# Nanobody design against a zinc-binding dehydrogenase

The target is a zinc-binding dehydrogenase from Gammaproteobacteria; the chain shown may be one domain of it. The binder is a 114-residue nanobody. Every structure and every binding outcome below comes from computation; nothing has been measured.

Target: AHAVRRAEIKAEQNVLVIGAGPSGLATAAIARAKGAHVVVADIDCQRRQHVVDHLAINVFDPTQEGFIAALSEVFGGELACVVLDATG

Starting design: QVQLVESGGGLVQAGGSLRLSCAASGSSIKYYFSGWYRQAPGKQRELVAAINNDGLTKYADSVKGRFTLSRDNAKNTVYLQMNSLKPEDTAVYYCNVGDYGRYWGQGTQVTVSS

The predicted pose of the binder on its target:
Amino acid sequence: AHAVRRAEIKAEQNVLVIGAGPSGLATAAIARAKGAHVVVADIDCQRRQHVVDHLAINVFDPTQEGFIAALSEVFGGELACVVLDATG
Amino acid sequence: QVQLVESGGGLVQAGGSLRLSCAASGSSIKYYFSGWYRQAPGKQRELVAAINNDGLTKYADSVKGRFTLSRDNAKNTVYLQMNSLKPEDTAVYYCNVGDYGRYWGQGTQVTVSS
Repeated sequence: AHAVRRAEIKAEQNVLVIGAGPSGLATAAIARAKGAHVVVADIDCQRRQHVVDHLAINVFDPTQEGFIAALSEVFGGELACVVLDATG
Repeated sequence: QVQLVESGGGLVQAGGSLRLSCAASGSSIKYYFSGWYRQAPGKQRELVAAINNDGLTKYADSVKGRFTLSRDNAKNTVYLQMNSLKPEDTAVYYCNVGDYGRYWGQGTQVTVSS
């Protein structure tokens, strides 16, 4: 919630959350609740599964080939408007 | 823009099976979190099954072991195989592609009679 409020996330924005730990999951959930188009990225499969289990949003492994292309496609050919680093 | 066409719904007796299909056009579904939701009269829409672009899946507890989600990227189609159907499974089933209801089908009715 703190990162989302600090970044002033708004509806229809393309938001990339880097990191799917507790802070990242909370950030993604709040951004989604505000109507943003949210993608989460994490290299850890168990953390990606946690996003799948609790949120209905795209989650990617940023080290996989094609990550940038997939991200661009999900964001409708546009870049992320906001990038939130929740690795920490 | 992604357009979604659901098919495969209908009336079936308890214990029976149905296979729902969701054919997508306008974009490749391989990039998207996608799956199926359902809504019974007077109830909130609930997630039934979903698949992430990397193949990770989630099923609602009420359907685990009975429903199987699959995706055919070449046909740009998501399927829901529903076995051992119960009257409680009666609902309108909606295909969803993308986050937070971005692309939805019109819904297909599934009615399971006792």

Numbering runs sequentially along each chain, so it differs from antibody schemes.

In the starting model, the binder's CDR1 residue Phe33 packs against target residues Val52, Ala56, Ile57 and Asn58, while Tyr31 and Tyr32 lie along Ala70, Glu73 and Val74. From CDR2, Asp54 forms a salt bridge with the target's Arg48, and Leu56 packs on the helix around it. CDR3 reaches Arg32 and His37 through Tyr100, Asp99 and Arg102. Each design below is compared with the current lead, which at first is this starting design.

## 1. p.Phe33Pro

Should p.Phe33Pro be made, recognition of the target is predicted to deteriorate badly. The lead stays as it is. Phe33 packs on the target's Val52, Ala56, Ile57 and Asn58, and its backbone hydrogen-bonds to Asn58. With proline, the model finds no reliable placement. Proline is smaller, not aromatic and conformationally rigid, which probably suits this central position poorly.

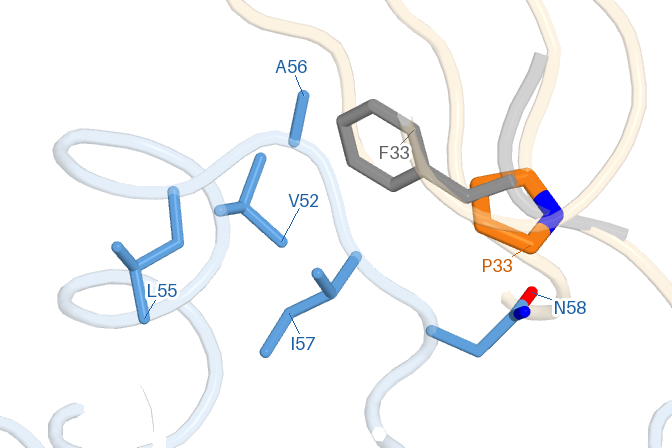
Close-up of p.Phe33Pro laid onto the earlier design's pose, with the old side chain gray, the new one orange and target residues Val52, Leu55, Ala56, Ile57 and Asn58 blue. Only one of the repeated predictions is pictured each time, with dashes for its possible hydrogen bonds; the text goes by what most predictions agree on, which may be fewer bonds.

## 2. p.Tyr100Glu and p.Arg102Phe

Together, p.Tyr100Glu and p.Arg102Phe are predicted to weaken binding greatly, and neither is kept. In the lead, Tyr100 packs on the target's Arg32. Arg102 packs on His37, and its side chain hydrogen-bonds to the backbone of Val74. The new pair has no trustworthy pose. Phenylalanine cannot replace arginine's hydrogen bond, a possible cause, but the two mutations are not separated.

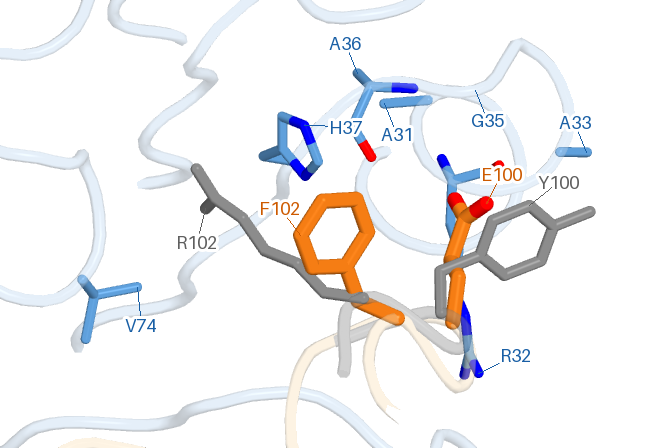
Close-up of p.Tyr100Glu and p.Arg102Phe near target residues Arg32, His37 and Val74.

## 3. p.Asn52Ser and p.Thr57Ala

Predicted affinity class for p.Asn52Ser with p.Thr57Ala: compromised. The lead is unchanged. Asn52 packs on the target's Val52 and hydrogen-bonds through its side chain to the backbone of Val59; Thr57 uses its own backbone to bond with Gln49. No dependable pose is available for the variant, so the contacts leave the cause open, and either mutation could be responsible.

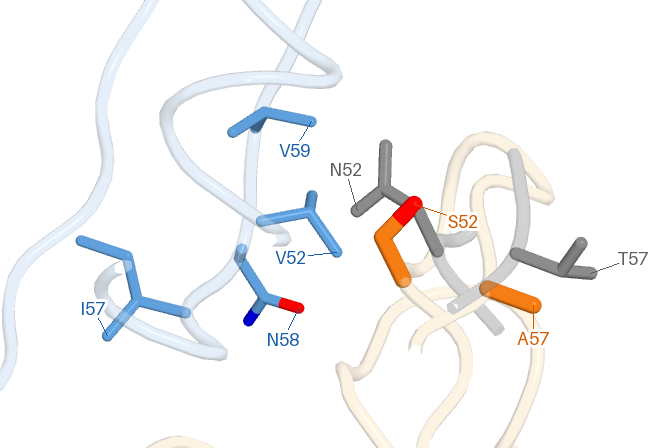
Close-up of p.Asn52Ser and p.Thr57Ala near target residues Val52, Ile57, Asn58 and Val59.

## 4. p.Tyr32Gly and p.Asn52Leu

Consider p.Tyr32Gly with p.Asn52Leu. Relative to the current lead, the binder's predicted affinity for the target is lowered by a wide margin, so both are dropped. Tyr32 packs on the target's Glu73 and Val74, and its side chain hydrogen-bonds to the backbone of Glu73. Asn52 touches Val52 and Val59 as before. The variant's placement is uncertain. Glycine has no side chain to replace tyrosine's contacts, which may account for part of the loss.

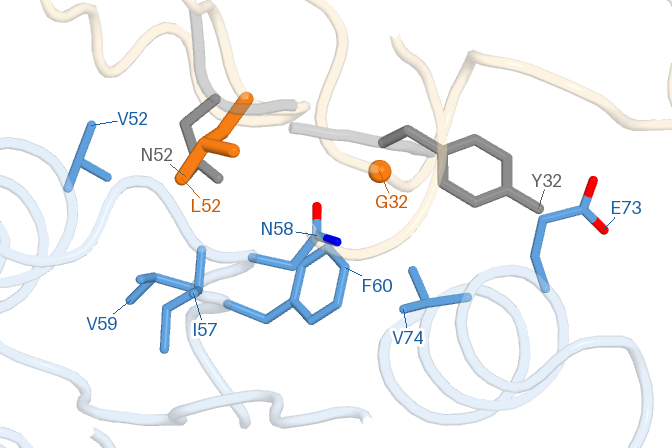
Close-up of p.Tyr32Gly and p.Asn52Leu near target residues Val52, Val59, Glu73 and Val74.

## 5. p.Gly101Asn

If p.Gly101Asn is tested, it should come out ahead of the current lead, according to the prediction. It becomes the new lead. Gly101 makes no steady contact with the target. Asn101 packs on Gly35, and its side chain hydrogen-bonds to the backbone of Arg32 and Ala36. A compact polar side chain probably suits this exposed stretch of target backbone, and here a single mutation isolates the effect.

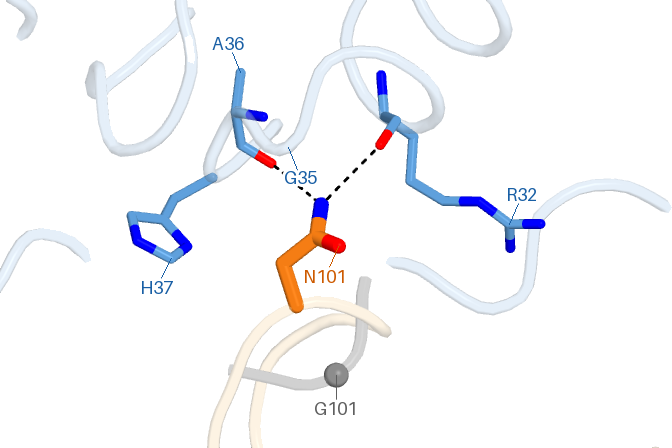
Close-up of p.Gly101Asn, with the old binder laid onto the new pose, near target residues Arg32, Gly35, Ala36 and His37.

## 6. p.Thr57Ser and p.Arg102Ser

Should p.Thr57Ser and p.Arg102Ser be made, recognition of the target is predicted to continue about unaltered. The lead is retained. Ser57 keeps the backbone bond to the target's Gln49. Ser102 gives up arginine's packing on His37 and its bond to Val74, but gains a hydrogen bond to His37. Nearby, Asp99 loses its contacts with His37, and Leu56 trades Val52 for Cys45. These gains and losses may roughly cancel.

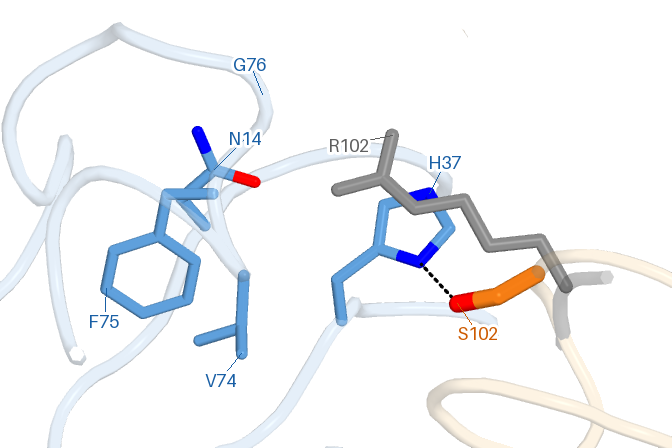
Close-up of p.Arg102Ser near target residues Asn14, His37, Val74, Phe75 and Gly76.

## 7. p.Asn52Lys, p.Asn53Arg and p.Asp99Leu

The combination of p.Asn52Lys, p.Asn53Arg and p.Asp99Leu is predicted to weaken binding severely, and the lead stands. Before the change, Asn52 and Asn53 both hydrogen-bond through their side chains to the backbone of the target's Val59; Asn52 also packs on Val52, and Asn53 on Phe60. Asp99 bonds to and packs on His37. The new side chains cannot be placed with confidence. Two long, charged residues may be poor substitutes for compact asparagines, though the three effects remain entangled.

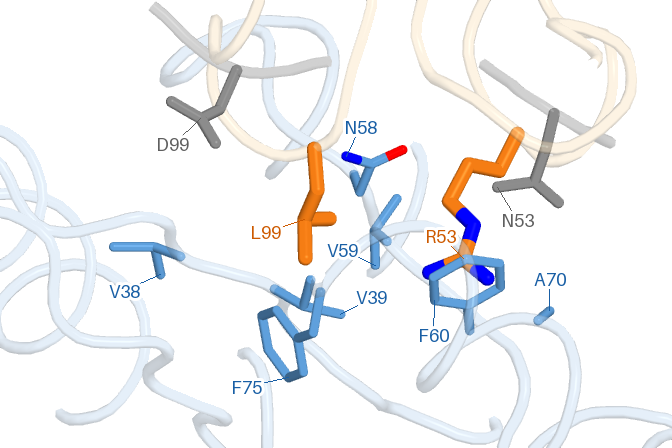
Close-up of p.Asn53Arg and p.Asp99Leu laid onto the earlier design's pose, near target residues Val38, Val59, Phe60 and Ala70.

## 8. p.Phe33Leu and p.Tyr100Glu

Predicted affinity class for p.Phe33Leu with p.Tyr100Glu: improved. Both are carried forward in the new lead. Leu33 keeps all of Phe33's contacts with the target: Val52, Ala56, Ile57, Asn58 and the backbone bond to Asn58. At position 100, tyrosine's slight touch on Arg32 becomes firmer packing by glutamate, whose negative charge plausibly suits the positive arginine. Leu56 loses Val52 and Asp99 loses its packing on His37. The credit cannot be divided between the two mutations.

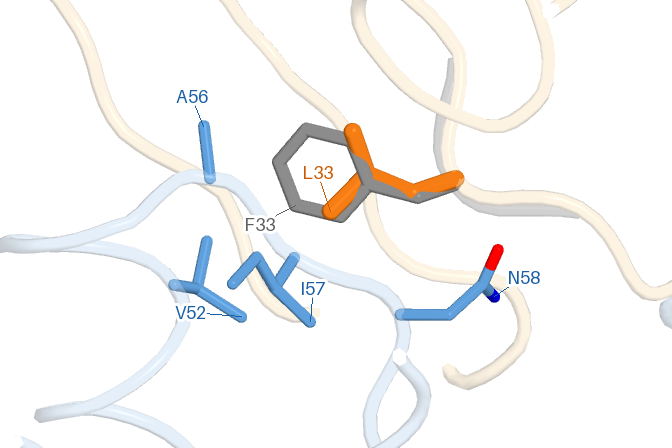
Close-up of p.Phe33Leu near target residues Val52, Ala56, Ile57 and Asn58.

## 9. p.Leu56Phe, p.Asp99Thr and p.Asn101Gln

Consider p.Leu56Phe, p.Asp99Thr and p.Asn101Gln. Relative to the current lead, predicted affinity for the target is much lowered, and none is adopted. Phe56 leaves the target's Arg48 but packs on Cys45, Gln49 and Val52. Residue 99 makes only slight contact either way. Gln101 loses asparagine's hold on Gly35 and Ala36, perhaps because its side chain is longer. Tyr31 also loses its contacts with Asn58, Ala70 and Glu73, while Tyr32 gains packing on the last two.

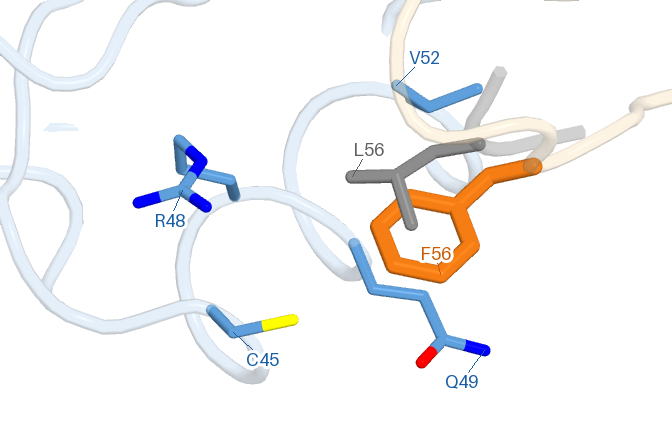
Close-up of p.Leu56Phe near target residues Cys45, Arg48, Gln49 and Val52.

## 10. p.Tyr31Phe and p.Asn52Met

If p.Tyr31Phe and p.Asn52Met are tested together, they should come out far behind the current lead, by prediction; it remains in place. Phe31 still packs on the target's Ala70 and Glu73 but loses the backbone bond to Asn58. Met52 packs on Asn58 and Val59, giving up Val52 and the side-chain bond to Val59's backbone. A longer, nonpolar side chain may fit poorly at position 52, but the pair does not prove it.

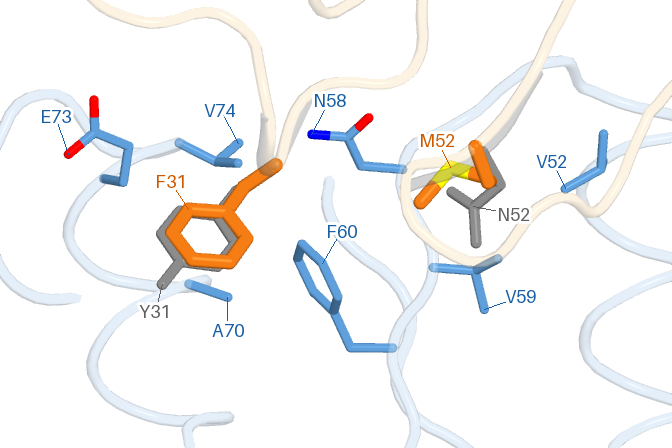
Close-up of p.Tyr31Phe and p.Asn52Met near target residues Val52, Asn58, Val59, Ala70 and Glu73.

## 11. p.Thr57Glu and p.Asp99Glu

Should p.Thr57Glu and p.Asp99Glu be made, recognition of the target is predicted to deteriorate. The lead is kept. Glu57 preserves the backbone bond to the target's Gln49. Glu99 turns a light touch into a hydrogen bond with His37, but Tyr31 loses its bond to Asn58, Glu100 its packing on Arg32 and Asn101 its packing on Gly35. The new bond may not repay those losses.

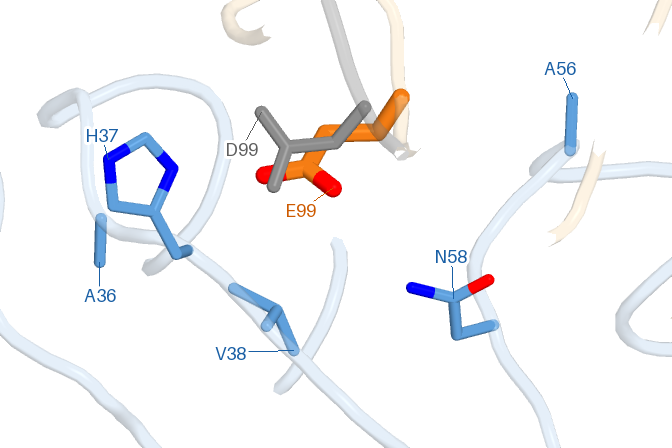
Close-up of p.Asp99Glu near target residues Ala36, His37, Val38, Ala56 and Asn58.

## 12. p.Asp54Gly and p.Asn101Ser

Paired, p.Asp54Gly and p.Asn101Ser are predicted to weaken binding strongly, and the lead does not change. Asp54 forms a salt bridge with the target's Arg48; Asn101 packs on Gly35 and hydrogen-bonds to the backbone of Ala36. No reliable pose exists for the pair. Glycine cannot form a salt bridge, a likely contributor, but serine's share is unknown.

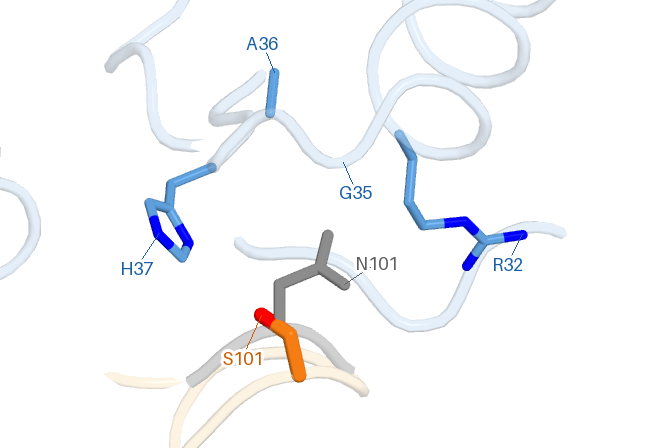
Close-up of p.Asn101Ser near target residues Arg32, Gly35, Ala36 and His37.

## 13. p.Ser34Val, p.Asn52Ser and p.Asp99Gly

Predicted affinity class for p.Ser34Val, p.Asn52Ser and p.Asp99Gly: improved, by a large margin. All three enter the new lead. Residue 34 makes no steady contact with the target before or after. Ser52 only grazes Val52 and Val59, where asparagine packs and bonds, and Gly99 lightly touches Ala56. Leu56 regains Val52, yet Tyr31 loses its bond to Asn58, and Arg102 loses bonds to Asn14 and His37. The contacts do not explain the gain, nor show which mutation matters.

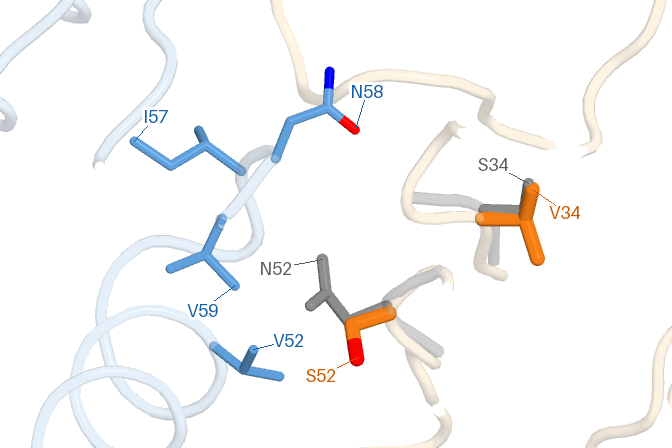
Close-up of p.Ser34Val and p.Asn52Ser near target residues Val52, Ile57, Asn58 and Val59.

## 14. p.Ser28Gln, p.Leu33Tyr and p.Thr57Ser

Consider p.Ser28Gln, p.Leu33Tyr and p.Thr57Ser. Relative to the current lead, predicted affinity for the target is lowered sharply, so the lead holds. Gln28 touches Glu73 as lightly as serine does, and Ser57 keeps its backbone bond to Gln49. Tyr33 loses Val52 but retains Ala56, Ile57 and Asn58. Leu56 also leaves Val52, despite new hydrogen bonds from Ser27 to Glu73 and from Lys58 to Asp53's backbone. Tyrosine may be too bulky at position 33.

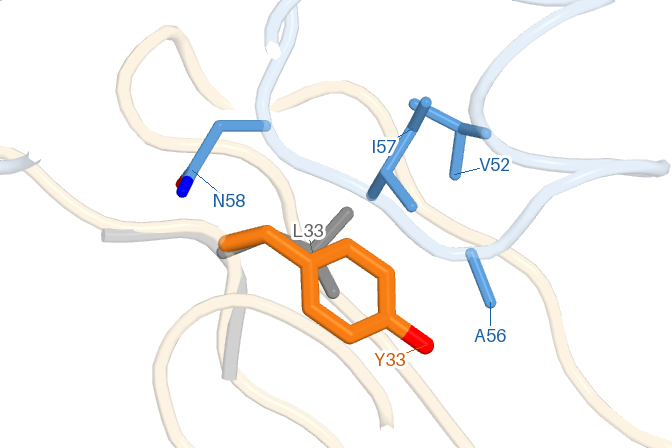
Close-up of p.Leu33Tyr near target residues Val52, Ala56, Ile57 and Asn58.

## 15. p.Lys58Leu and p.Asn101Asp

If p.Lys58Leu and p.Asn101Asp are tested together, the prediction is that they should come out behind the current lead, which is retained. Leu58 packs on the target's Val52 as well as Asp53. Asp101, however, loses asparagine's packing on Gly35 and its bonds to the backbone of Arg32 and Ala36. Glu100 moves from Arg32 to His37, Ser27 gains a bond to Glu73, and Leu56 loses Val52. Replacing a neutral amide with a negative charge may be what disturbs position 101.

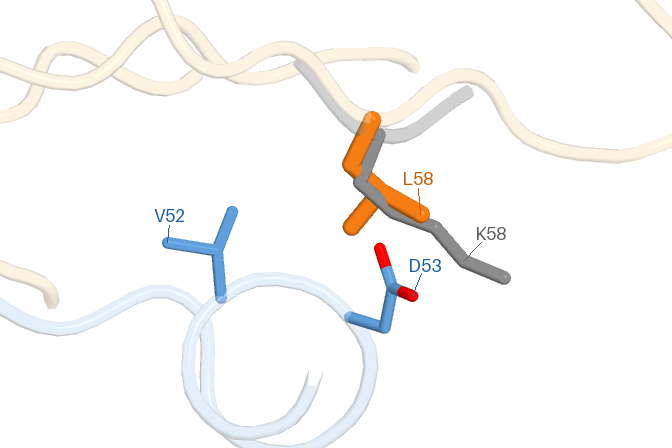
Close-up of p.Lys58Leu near target residues Val52 and Asp53.

## 16. p.Ser27Asp, p.Tyr32Met and p.Leu33Val

Should p.Ser27Asp, p.Tyr32Met and p.Leu33Val be made, recognition of the target is predicted to deteriorate. None is taken up. Asp27 loses serine's light touch on Glu73. Met32 still packs on Val74 but lacks the tyrosine hydroxyl, and the bond to Glu73's backbone disappears, a plausible part of the cost. The smaller Val33 keeps Ala56, Ile57 and Asn58 but no longer packs on Val52.

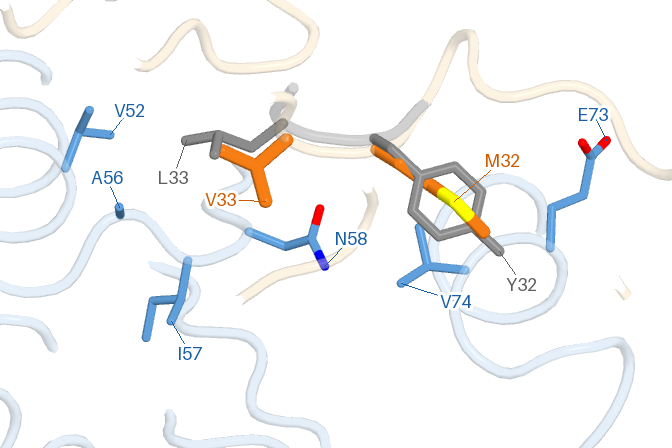
Close-up of p.Tyr32Met and p.Leu33Val near target residues Val52, Ala56, Ile57, Glu73 and Val74.

## 17. p.Tyr32Phe, p.Leu33Gln and p.Leu56Ile

In combination, p.Tyr32Phe, p.Leu33Gln and p.Leu56Ile are predicted to weaken binding greatly, and the lead is unchanged. Phe32 packs on the target's Val74 but loses the bond to Glu73's backbone. Gln33 gains bonds to the backbone of Ala56 and Ile57 yet gives up Val52. Ile56 matches leucine's contacts, and Tyr31 regains its bond to Asn58. A polar side chain at position 33 may cost more than its new bonds return.

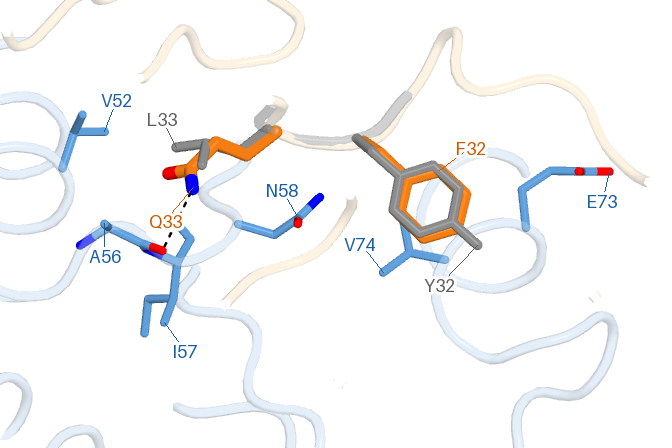
Close-up of p.Tyr32Phe and p.Leu33Gln near target residues Val52, Ala56, Ile57, Glu73 and Val74.

## The overall best design

The best design is the lead set by design 13. It combines p.Phe33Leu, p.Ser34Val, p.Asn52Ser, p.Asp99Gly, p.Tyr100Glu and p.Gly101Asn, and is predicted to bind far better than the starting design. Its modelled interface is confident and includes a salt bridge between the binder's Glu100 and the target's Arg32.

Final design: QVQLVESGGGLVQAGGSLRLSCAASGSSIKYYLVGWYRQAPGKQRELVAAISNDGLTKYADSVKGRFTLSRDNAKNTVYLQMNSLKPEDTAVYYCNVGGENRYWGQGTQVTVSS

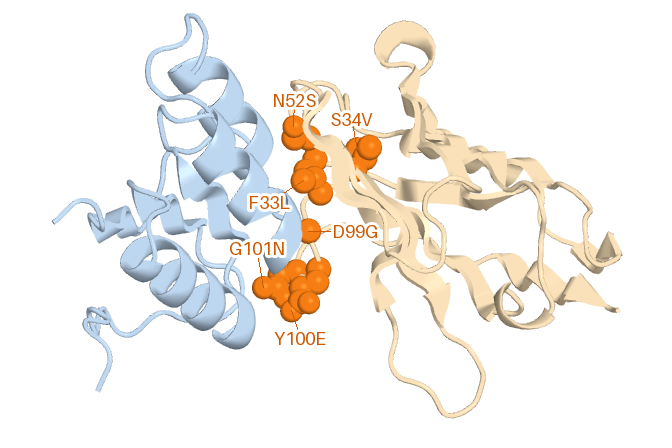
The whole final complex, with the target pale blue, the binder pale orange and the side chains that differ from the start shown as orange spheres.

## What this target wants from a binder

The predictions favor a nonpolar, mid-sized side chain at position 33, against the target's Val52, Ala56, Ile57 and Asn58. Leucine belongs to an improved pair; proline fails alone, while tyrosine, valine and glutamine appear only in weaker combinations. Position 32 favors tyrosine, which both packs and hydrogen-bonds at Glu73 and Val74; glycine, methionine and phenylalanine all lose ground, though always in company.

In CDR2, the predictions favor keeping Asp54 opposite Arg48 and Leu56 on the neighboring helix. Position 57 bonds through its backbone, so its side chain seems less critical to that contact. Position 52 is best kept small and polar: leucine, lysine and methionine appear only in much weaker groups. Serine's record there is mixed, weaker in one pair and part of the large gain in design 13.

In CDR3, Asn101 has the clearest support, since its gain is isolated; glutamine, serine and aspartate all sit in weaker combinations. Glutamate at position 100 makes sense facing Arg32, but its benefit is never tested alone. Arg102 is a reasonable choice beside His37 and Val74: serine there is about level in one pair, while phenylalanine belongs to a much weaker one. Glycine at position 99 and valine at 34 arrive with the largest gain, but their separate contributions remain unknown.